Researcher: The binder covers a mixed surface on its target, the AraC effector-binding domain-containing protein from Pseudomonas. There is a helix carrying tyrosines and an acid, a strand face with more aromatic and acidic groups, and loops rich in glycine and proline. Here are the two chains.
Target: MGLSGRDASIYKETTMPLSITELPAFTVMGLEYTGDGQGGSIAQLWHDVTHRLAELQLPSAPQQWFGLTLGPPPGALRYLAGIKVDENTPVPEGMLRYTVPAQKYLQFTHIGTTDTLPDTYEYLYARVLPERGLEPKKAVSFERYDEHFKGPDNPASEVNLYIPIY
Starting binder: MSEETRERLRKIIREYFPDATDEEIELVIDRLDELGVPPPYQEALIEKYQTLLAKPFPNPRELLGIGR

This is the structural model for those sequences.
Amino acid sequence: MGLSGRDASIYKETTMPLSITELPAFTVMGLEYTGDGQGGSIAQLWHDVTHRLAELQLPSAPQQWFGLTLGPPPGALRYLAGIKVDENTPVPEGMLRYTVPAQKYLQFTHIGTTDTLPDTYEYLYARVLPERGLEPKKAVSFERYDEHFKGPDNPASEVNLYIPIY
Amino acid sequence: MSEETRERLRKIIREYFPDATDEEIELVIDRLDELGVPPPYQEALIEKYQTLLAKPFPNPRELLGIGR
């Protein structure tokens, strides 16, 4: 039961972060995990890519990180962790560059611990997408992390989710 | 949900989760049914579960604090 007329925080809750956005093509450089979804090696992937990119002595620390789901071939998850680069950026030995095509997305900002991400995706696929007449596209989806991601166990963490749509 | 649909979903879930038990598979199907996930979204959500269970959720600022 809300406090009538005197709770200014109610107005802030009506600006929840959902949008339909078109992005131009962009390029991510990083490292790829390929596996069957077993084991905890994606955390190792993020550790490895951050150390590998630090070896390149970039002029400034990256401000945004991207996790691309490249789609499974039958029996394997493919995931690329990295940073956005110019499409002409030379690829260091052992790294990959992937260009995400220009695409329309449902963008949703998850606020909460990563344990609650399944609830968010269930909500998006069962309610948000169908109720808005939006069909998911079999194409690259991704997460974007910026300074508002405060770790997997922080309830104030933001994870920016991008689901490709028609 | 029809039994034909459940059997199709069992096959799909086994492809994404080859080590899942029969009990785990049925729980996923039951969840999709409970949520009322329409057919075009069912496999897409199963695929997304695979990513979520691999826990690809970094803290880039903590990992890159050394890189300034």
Which residues matter at the outset?

Modeller: A caution first: the structures and the changes in binding discussed here are a computational model's predictions, not laboratory observations. On the target, Y121, E122 and Y125 line the helix, while Y79 and E143 sit on strands. The binder's third helix does most of the covering. Its L45 packs against all three of those helix residues, Y49 hydrogen-bonds to E122, and L52 rests on L117, P118 and Y121. From the binder's second helix, R31 forms a salt bridge with E122.

Researcher: Start with a single edit on the third helix, K to S at position 48. What happens when a long, charged side chain becomes a short, polar one?

Modeller: The modelled interface improves, so S48 enters the parent sequence. Binder K48 packs on target Y121 and hydrogen-bonds to S141; S48 keeps only the Y121 contact. Elsewhere, binder K55 now reaches I42 and Y79 and forms a salt bridge with E143. Perhaps those new contacts outweigh the lost hydrogen bond.

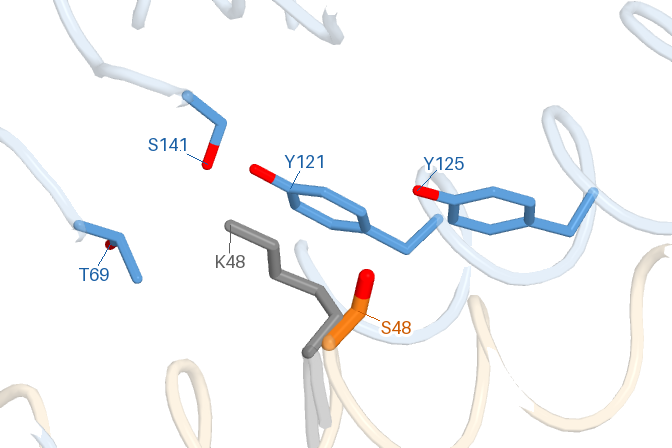
K to S at position 48, with the old side chain in gray, the new one in orange and target residues T69, Y121, Y125 and S141 in blue. These views use one predicted model apiece and draw its polar contacts as dashes; the text goes by what most predictions agree on, which may be fewer bonds.

Researcher: Two positions along, Q to D at position 50 swaps a neutral side chain for a shorter acid. Does the mutant hold up?

Modeller: No, it is a far poorer predicted binder, and Q50 stays. In the parent sequence, Q50 only grazes target G75 and A76. The model finds no reliable placement for the mutant, so there are no new contacts to compare. The slight old contact does not explain so large a drop; a negative charge may simply be unwelcome here.

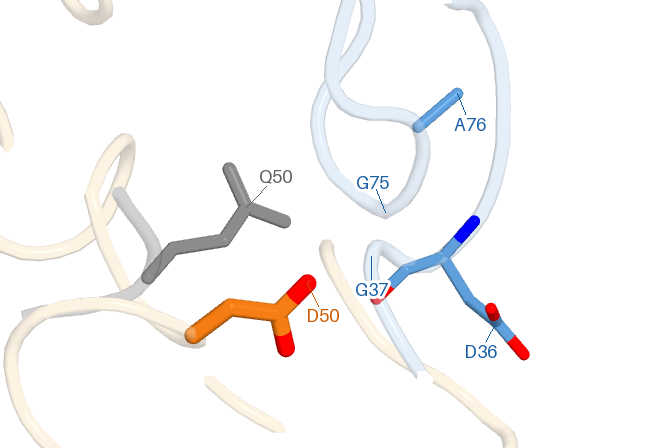
Q to D at position 50, with the mutant laid onto the parent pose near target residues D36, G37, G75 and A76.

Researcher: What about L to Y at position 45, where a ring and a hydroxyl replace a compact greasy side chain?

Modeller: That edit is predicted to be strongly deleterious, so L45 remains. It packs on target Y121, E122 and Y125, in the middle of the helix contact. The mutant's pose cannot be trusted, which leaves its contacts unknown. The likely problem is size: tyrosine is bulkier than the leucine that fits there.

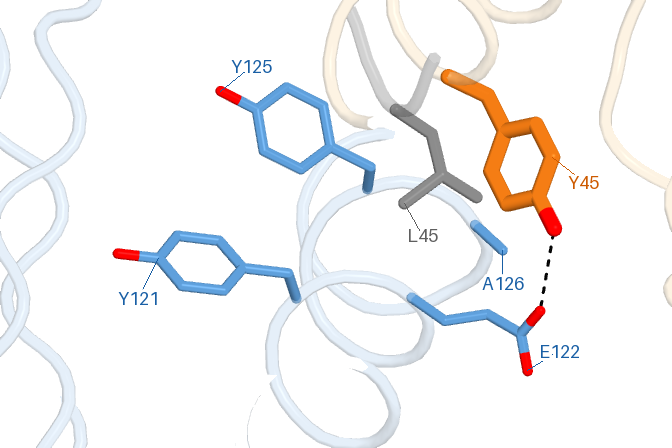
L to Y at position 45, shown with target residues Y121, E122, Y125 and A126.

Researcher: Now a pair: L to G at position 35 on the second helix, and Y to W at position 41 on the third. How does the mutant fare?

Modeller: Predicted affinity falls steeply, and neither edit is kept. Binder L35 packs on target E122. Y41 packs on Y125, L129, P130 and P136, and its side chain hydrogen-bonds to the backbone of L134. No dependable pose emerges for the mutant. Glycine has no side chain to pack with, which may contribute, but the pair cannot be separated.

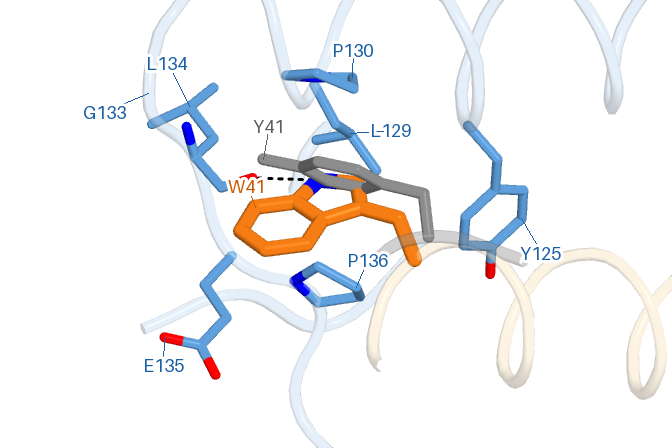
Y to W at position 41, shown with target residues Y125, L129, P130, G133, L134, E135 and P136.

Researcher: Next, D to N at position 19, in a loop, together with E to A at position 47. Both remove a negative charge. Does that help?

Modeller: The mutant is a better predicted binder, and both edits join the parent sequence. Binder D19 sits near target D36, a like charge; N19 is neutral, though it makes no steady contact. Position 47 has no steady contact before or after. Binder A54 gains packing on I42, while K55 loses its contacts with I42, Y79 and E143. Relief of repulsion at D36 is a plausible reason, but neither edit is tested alone.

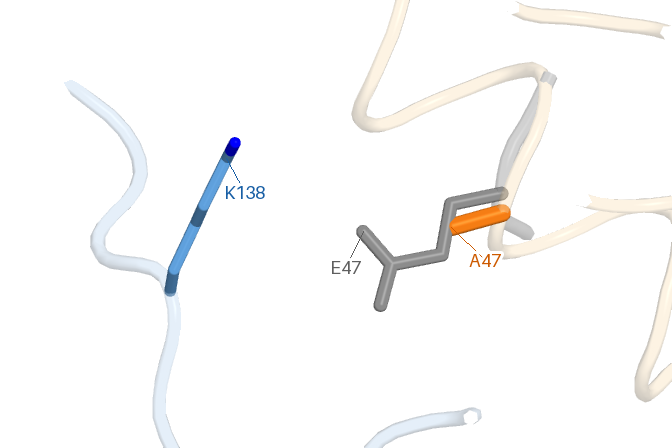
E to A at position 47, shown with target residue K138.

Researcher: Try S to T at position 48 with T to D at position 51. The first is a small change; the second places an acid over the strands.

Modeller: The modelled interface deteriorates badly, so S48 and T51 stay. T48 still packs on target Y121. T51 packs on Y79, whereas D51 only brushes T69 and L77. The pose also shifts, and binder Q50 loses its packing on L77. An acid is probably a poor partner for this largely uncharged patch, although the two edits arrive together.

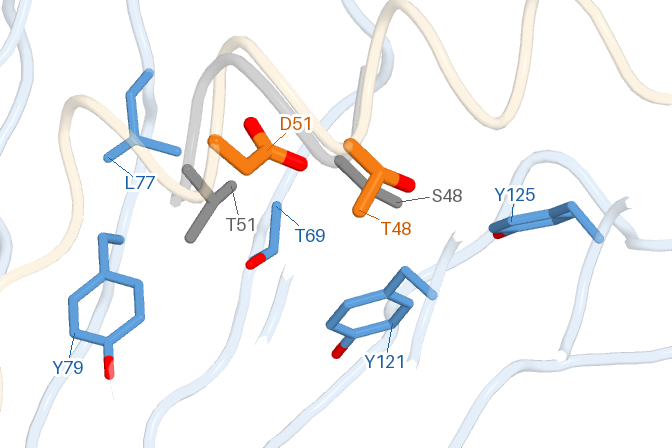
S to T at position 48 and T to D at position 51, shown with target residues T69, L77, Y79, Y121 and Y125.

Researcher: Consider Y to Q at position 49 and P to A at position 58. One removes an aromatic ring, the other trims a loop proline.

Modeller: This mutant is predicted to be much worse, and the parent sequence is unchanged. Binder Y49 packs on and hydrogen-bonds to target E122; Q49 packs on P118 instead. P58 packs on W46, Y145 and F149, but A58 keeps only faint contact with W46 and F149. The pose moves as well. Lost side-chain bulk may matter at both positions, with no way yet to divide the blame.

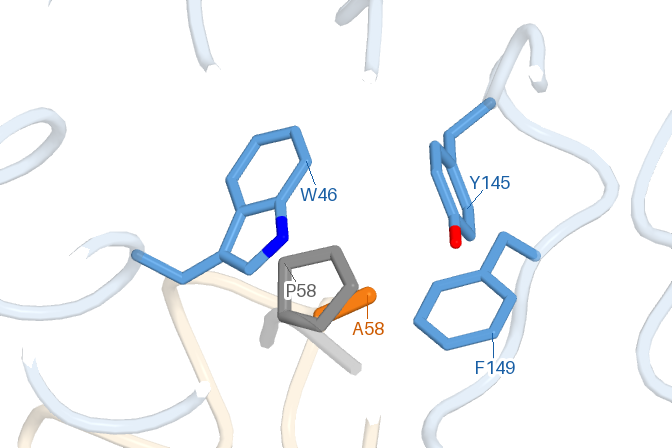
P to A at position 58, shown with target residues W46, Y145 and F149.

Researcher: Now three edits: R to M at position 31, P to V at position 40 and P to S at position 56. Can the binder do without that arginine and those prolines?

Modeller: Predicted affinity drops sharply, and all three are dropped. Binder R31 has a salt bridge with target E122, while M31 barely meets it. P40 has little contact, and V40 has no steady one. P56 packs on I42 and Y79, but S56 packs only on A43. Binder K55 regains its salt bridge with E143, evidently without rescuing the mutant. Losing the charge pair at E122 is a reasonable suspect, not a proven one.

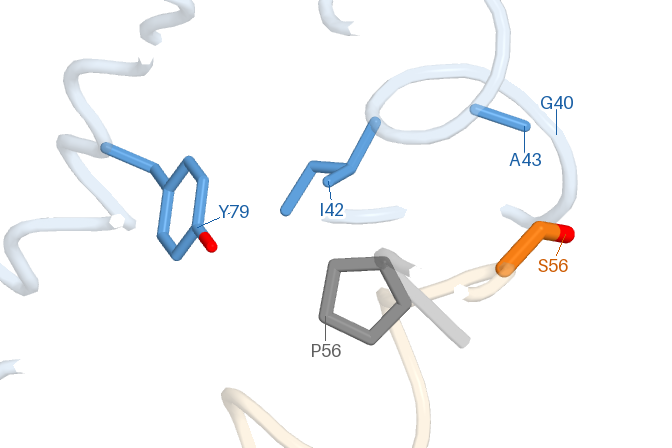
P to S at position 56, shown with target residues G40, I42, A43 and Y79.

Researcher: Return to position 50 with Q to M, alongside L to I at position 63 on the last helix. Does a neutral, greasy side chain behave differently from the acid?

Modeller: It does: the pair is predicted to be neutral, and the parent sequence carries on without it. Binder Q50 packs on target L77; M50 packs there and also on D36 and P73. L63 packs on W46 and T50, whereas I63 turns to W65. The added contacts bring no predicted gain, but position 50 seems to accept an uncharged side chain.

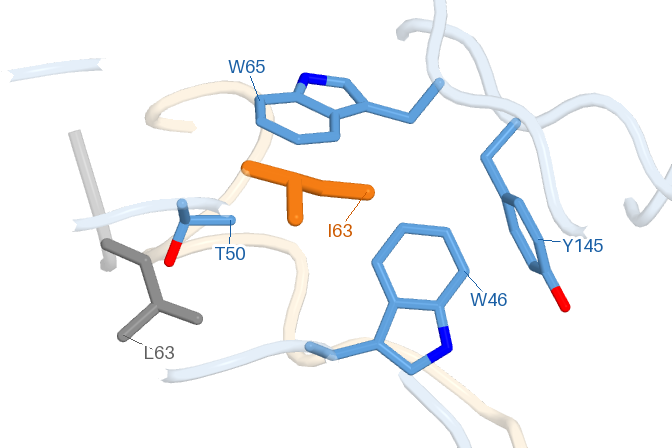
L to I at position 63, with the old binder laid onto the new pose near target residues W46, T50, W65 and Y145.

Researcher: Another trio: T to V at position 51, P to Y at position 56 and P to F at position 60. All add greasy or aromatic character. Is that useful?

Modeller: Yes, the mutant is predicted to be beneficial, and all three edits are carried forward. V51 keeps the packing on target Y79 and adds T69. Y56 leaves I42 and Y79 for T114 and L117, while F60 loses P60's contact with F149. As the pose shifts, binder K55 regains I42, Y79 and the salt bridge with E143. Better nonpolar packing at 51 and 56 may help, but the share of each edit is unknown.

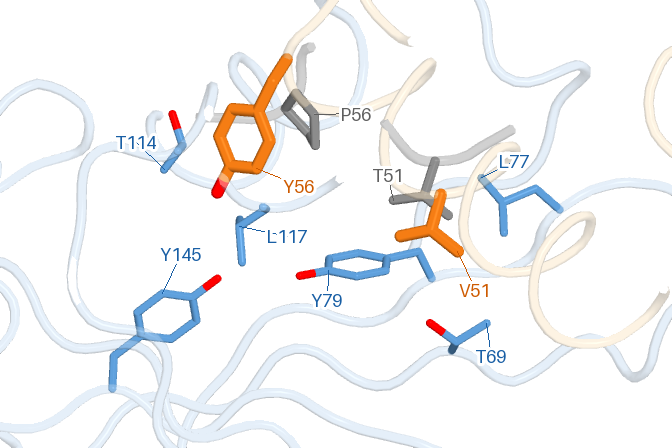
T to V at position 51 and P to Y at position 56, with the old binder laid onto the new pose near target residues T69, L77, Y79, T114, L117 and Y145.

Researcher: What do L to T at position 52 and L to I at position 53 do to the new parent sequence?

Modeller: They make it a poorer predicted binder, so both leucines stay. Binder L52 packs on target L117, P118 and Y121; T52 loses L117. L53 lies lightly along the loop from G37 to G40, and I53 touches only G37. Threonine is smaller and more polar, a likely handicap against L117, though the edits are not separated.

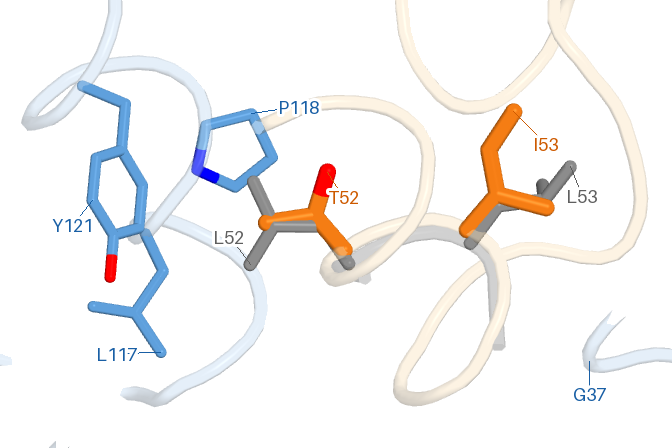
L to T at position 52 and L to I at position 53, shown with target residues G37, L117, P118 and Y121.

Researcher: Binder K55 keeps recurring. Does K to Q at position 55, which removes its charge, break the interface?

Modeller: No, the edit is predicted to be neutral, and K55 is retained. Q55 gives up the salt bridge with target E143 and the packing on Y79, but keeps packing on I42 and hydrogen bonds to Y79 and Y145. Those retained polar contacts may compensate for the missing charge.

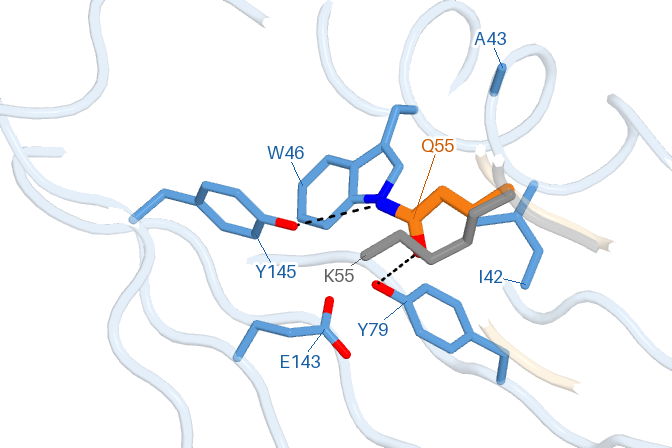
K to Q at position 55, shown with target residues I42, A43, W46, Y79, E143 and Y145.

Researcher: Position 49 was earlier edited together with 58. What does Y to N at position 49 do alone?

Modeller: By itself it makes a far poorer predicted binder, so Y49 stays. The tyrosine's packing and hydrogen bond at target E122 disappear; N49 packs on L77 in a different pose. Asparagine is smaller and lacks the aromatic ring, which probably leaves the contact at E122 unfilled.

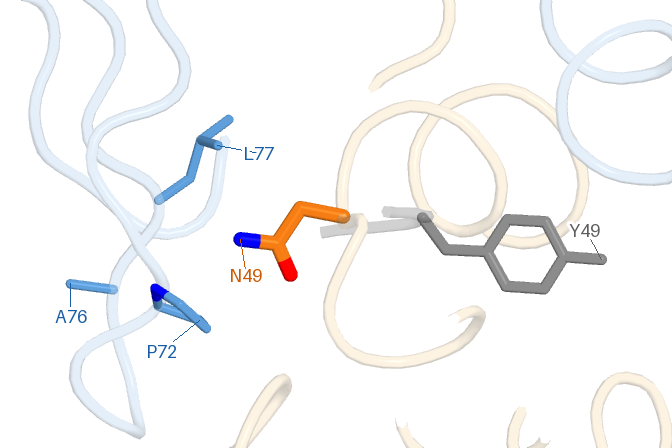
Y to N at position 49, with the old binder laid onto the new pose near target residues P72, A76 and L77.

Researcher: Next, E to A at position 15, R to L at position 31 and L to E at position 45. What becomes of the region around target E122?

Modeller: The modelled interface deteriorates severely, and none of the three is adopted. Binder E15 packs on target P74, R31 pairs with E122, and L45 packs on Y121, E122 and Y125. The mutant has no trustworthy pose. Removing a positive charge and adding a negative one near E122 would be expected to hurt, but this trio cannot show which edit dominates.

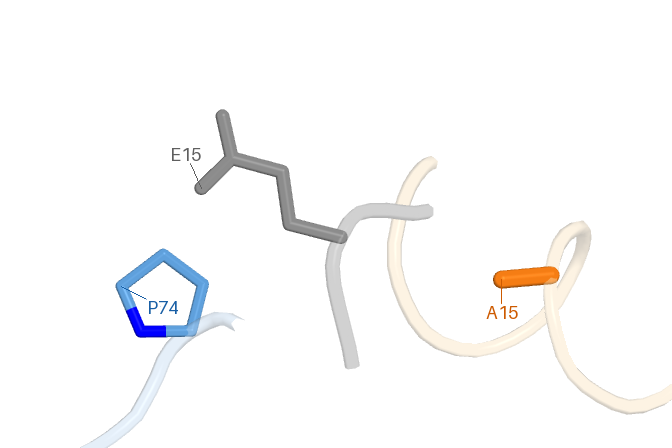
E to A at position 15, with the mutant laid onto the parent pose near target residue P74.

Researcher: And V to E at position 37, L to M at position 52 and L to N at position 53?

Modeller: Predicted affinity again falls heavily, leaving the parent sequence intact. Binder V37 packs on target A126, L52 on L117, P118 and Y121, and L53 only skims the glycine-rich loop. The model gives no firm placement for the mutant. A charged glutamate in place of valine beside A126 is one possible cause, but the edits remain entangled.

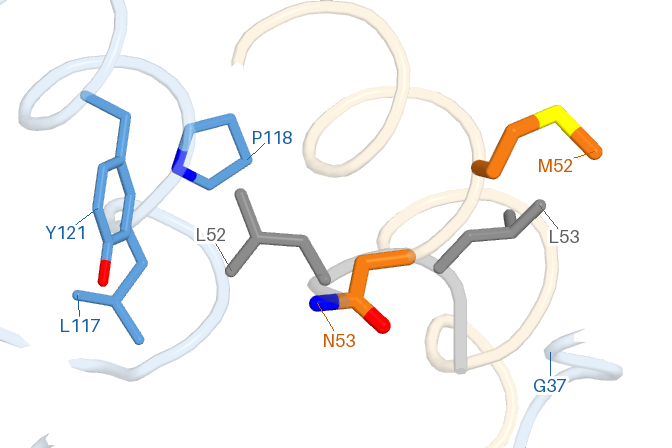
L to M at position 52 and L to N at position 53, with the mutant laid onto the parent pose near target residues G37, L117, P118 and Y121.

Researcher: Finally, A to I at position 47 and S to W at position 48 both add bulk. Does filling more space pay off?

Modeller: It does not: the mutant is a poorer predicted binder, and A47 and S48 stay. Packing at position 47 moves from target P73 to P72. W48 keeps Y121 and adds Y125 and S141, including a hydrogen bond to Y125. These contacts look richer, so they do not explain the decline; excess bulk is only a possibility.

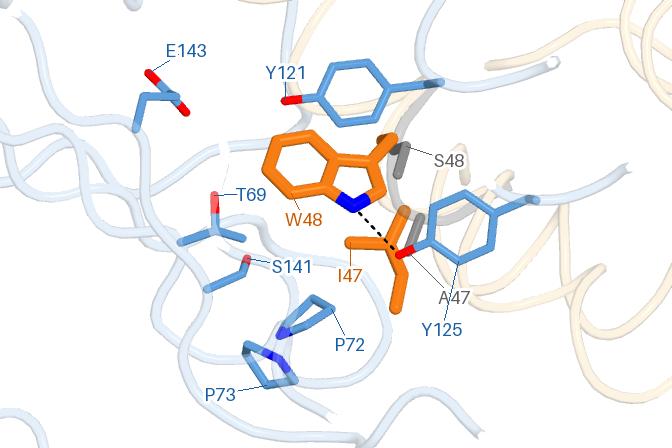
A to I at position 47 and S to W at position 48, shown with target residues T69, P72, P73, Y121, Y125, S141 and E143.

Researcher: Which sequence stands as the overall best?

Modeller: The one carrying N19, A47, S48, V51, Y56 and F60, predicted to be a far better binder than the start.
Final binder: MSEETRERLRKIIREYFPNATDEEIELVIDRLDELGVPPPYQEALIASYQVLLAKYFPNFRELLGIGR

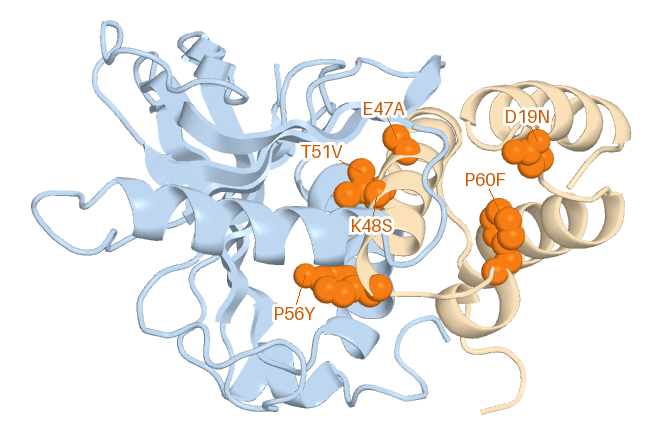
The whole final complex, with the target in pale blue, the binder in pale orange and the side chains that differ from the start as orange spheres.

Researcher: What does this target want from a binder?

Modeller: The predictions favor a third helix with a greasy leucine at 45, against target Y121, E122 and Y125, and a tyrosine at 49 for E122. Single edits support both. Position 50 should stay uncharged: glutamine works, methionine is tolerated in a pair, and aspartate alone is strongly unfavorable.

At 48, small, polar serine beats lysine; the larger tryptophan was tested only beside another edit. Position 55 suits a long polar side chain, with lysine and glutamine equivalent.

Other lessons are less certain because edits came together. Keep arginine at 31 to pair with E122, leucine at 52 for L117 and P118, and tyrosine at 41 for the proline-rich edge. Valine at 51 and tyrosine at 56 belong to a favorable trio, and asparagine at 19 avoids placing an acid near target D36. Above all, avoid new acids against E122 or the strand face, and don't assume that more contacts mean stronger predicted binding.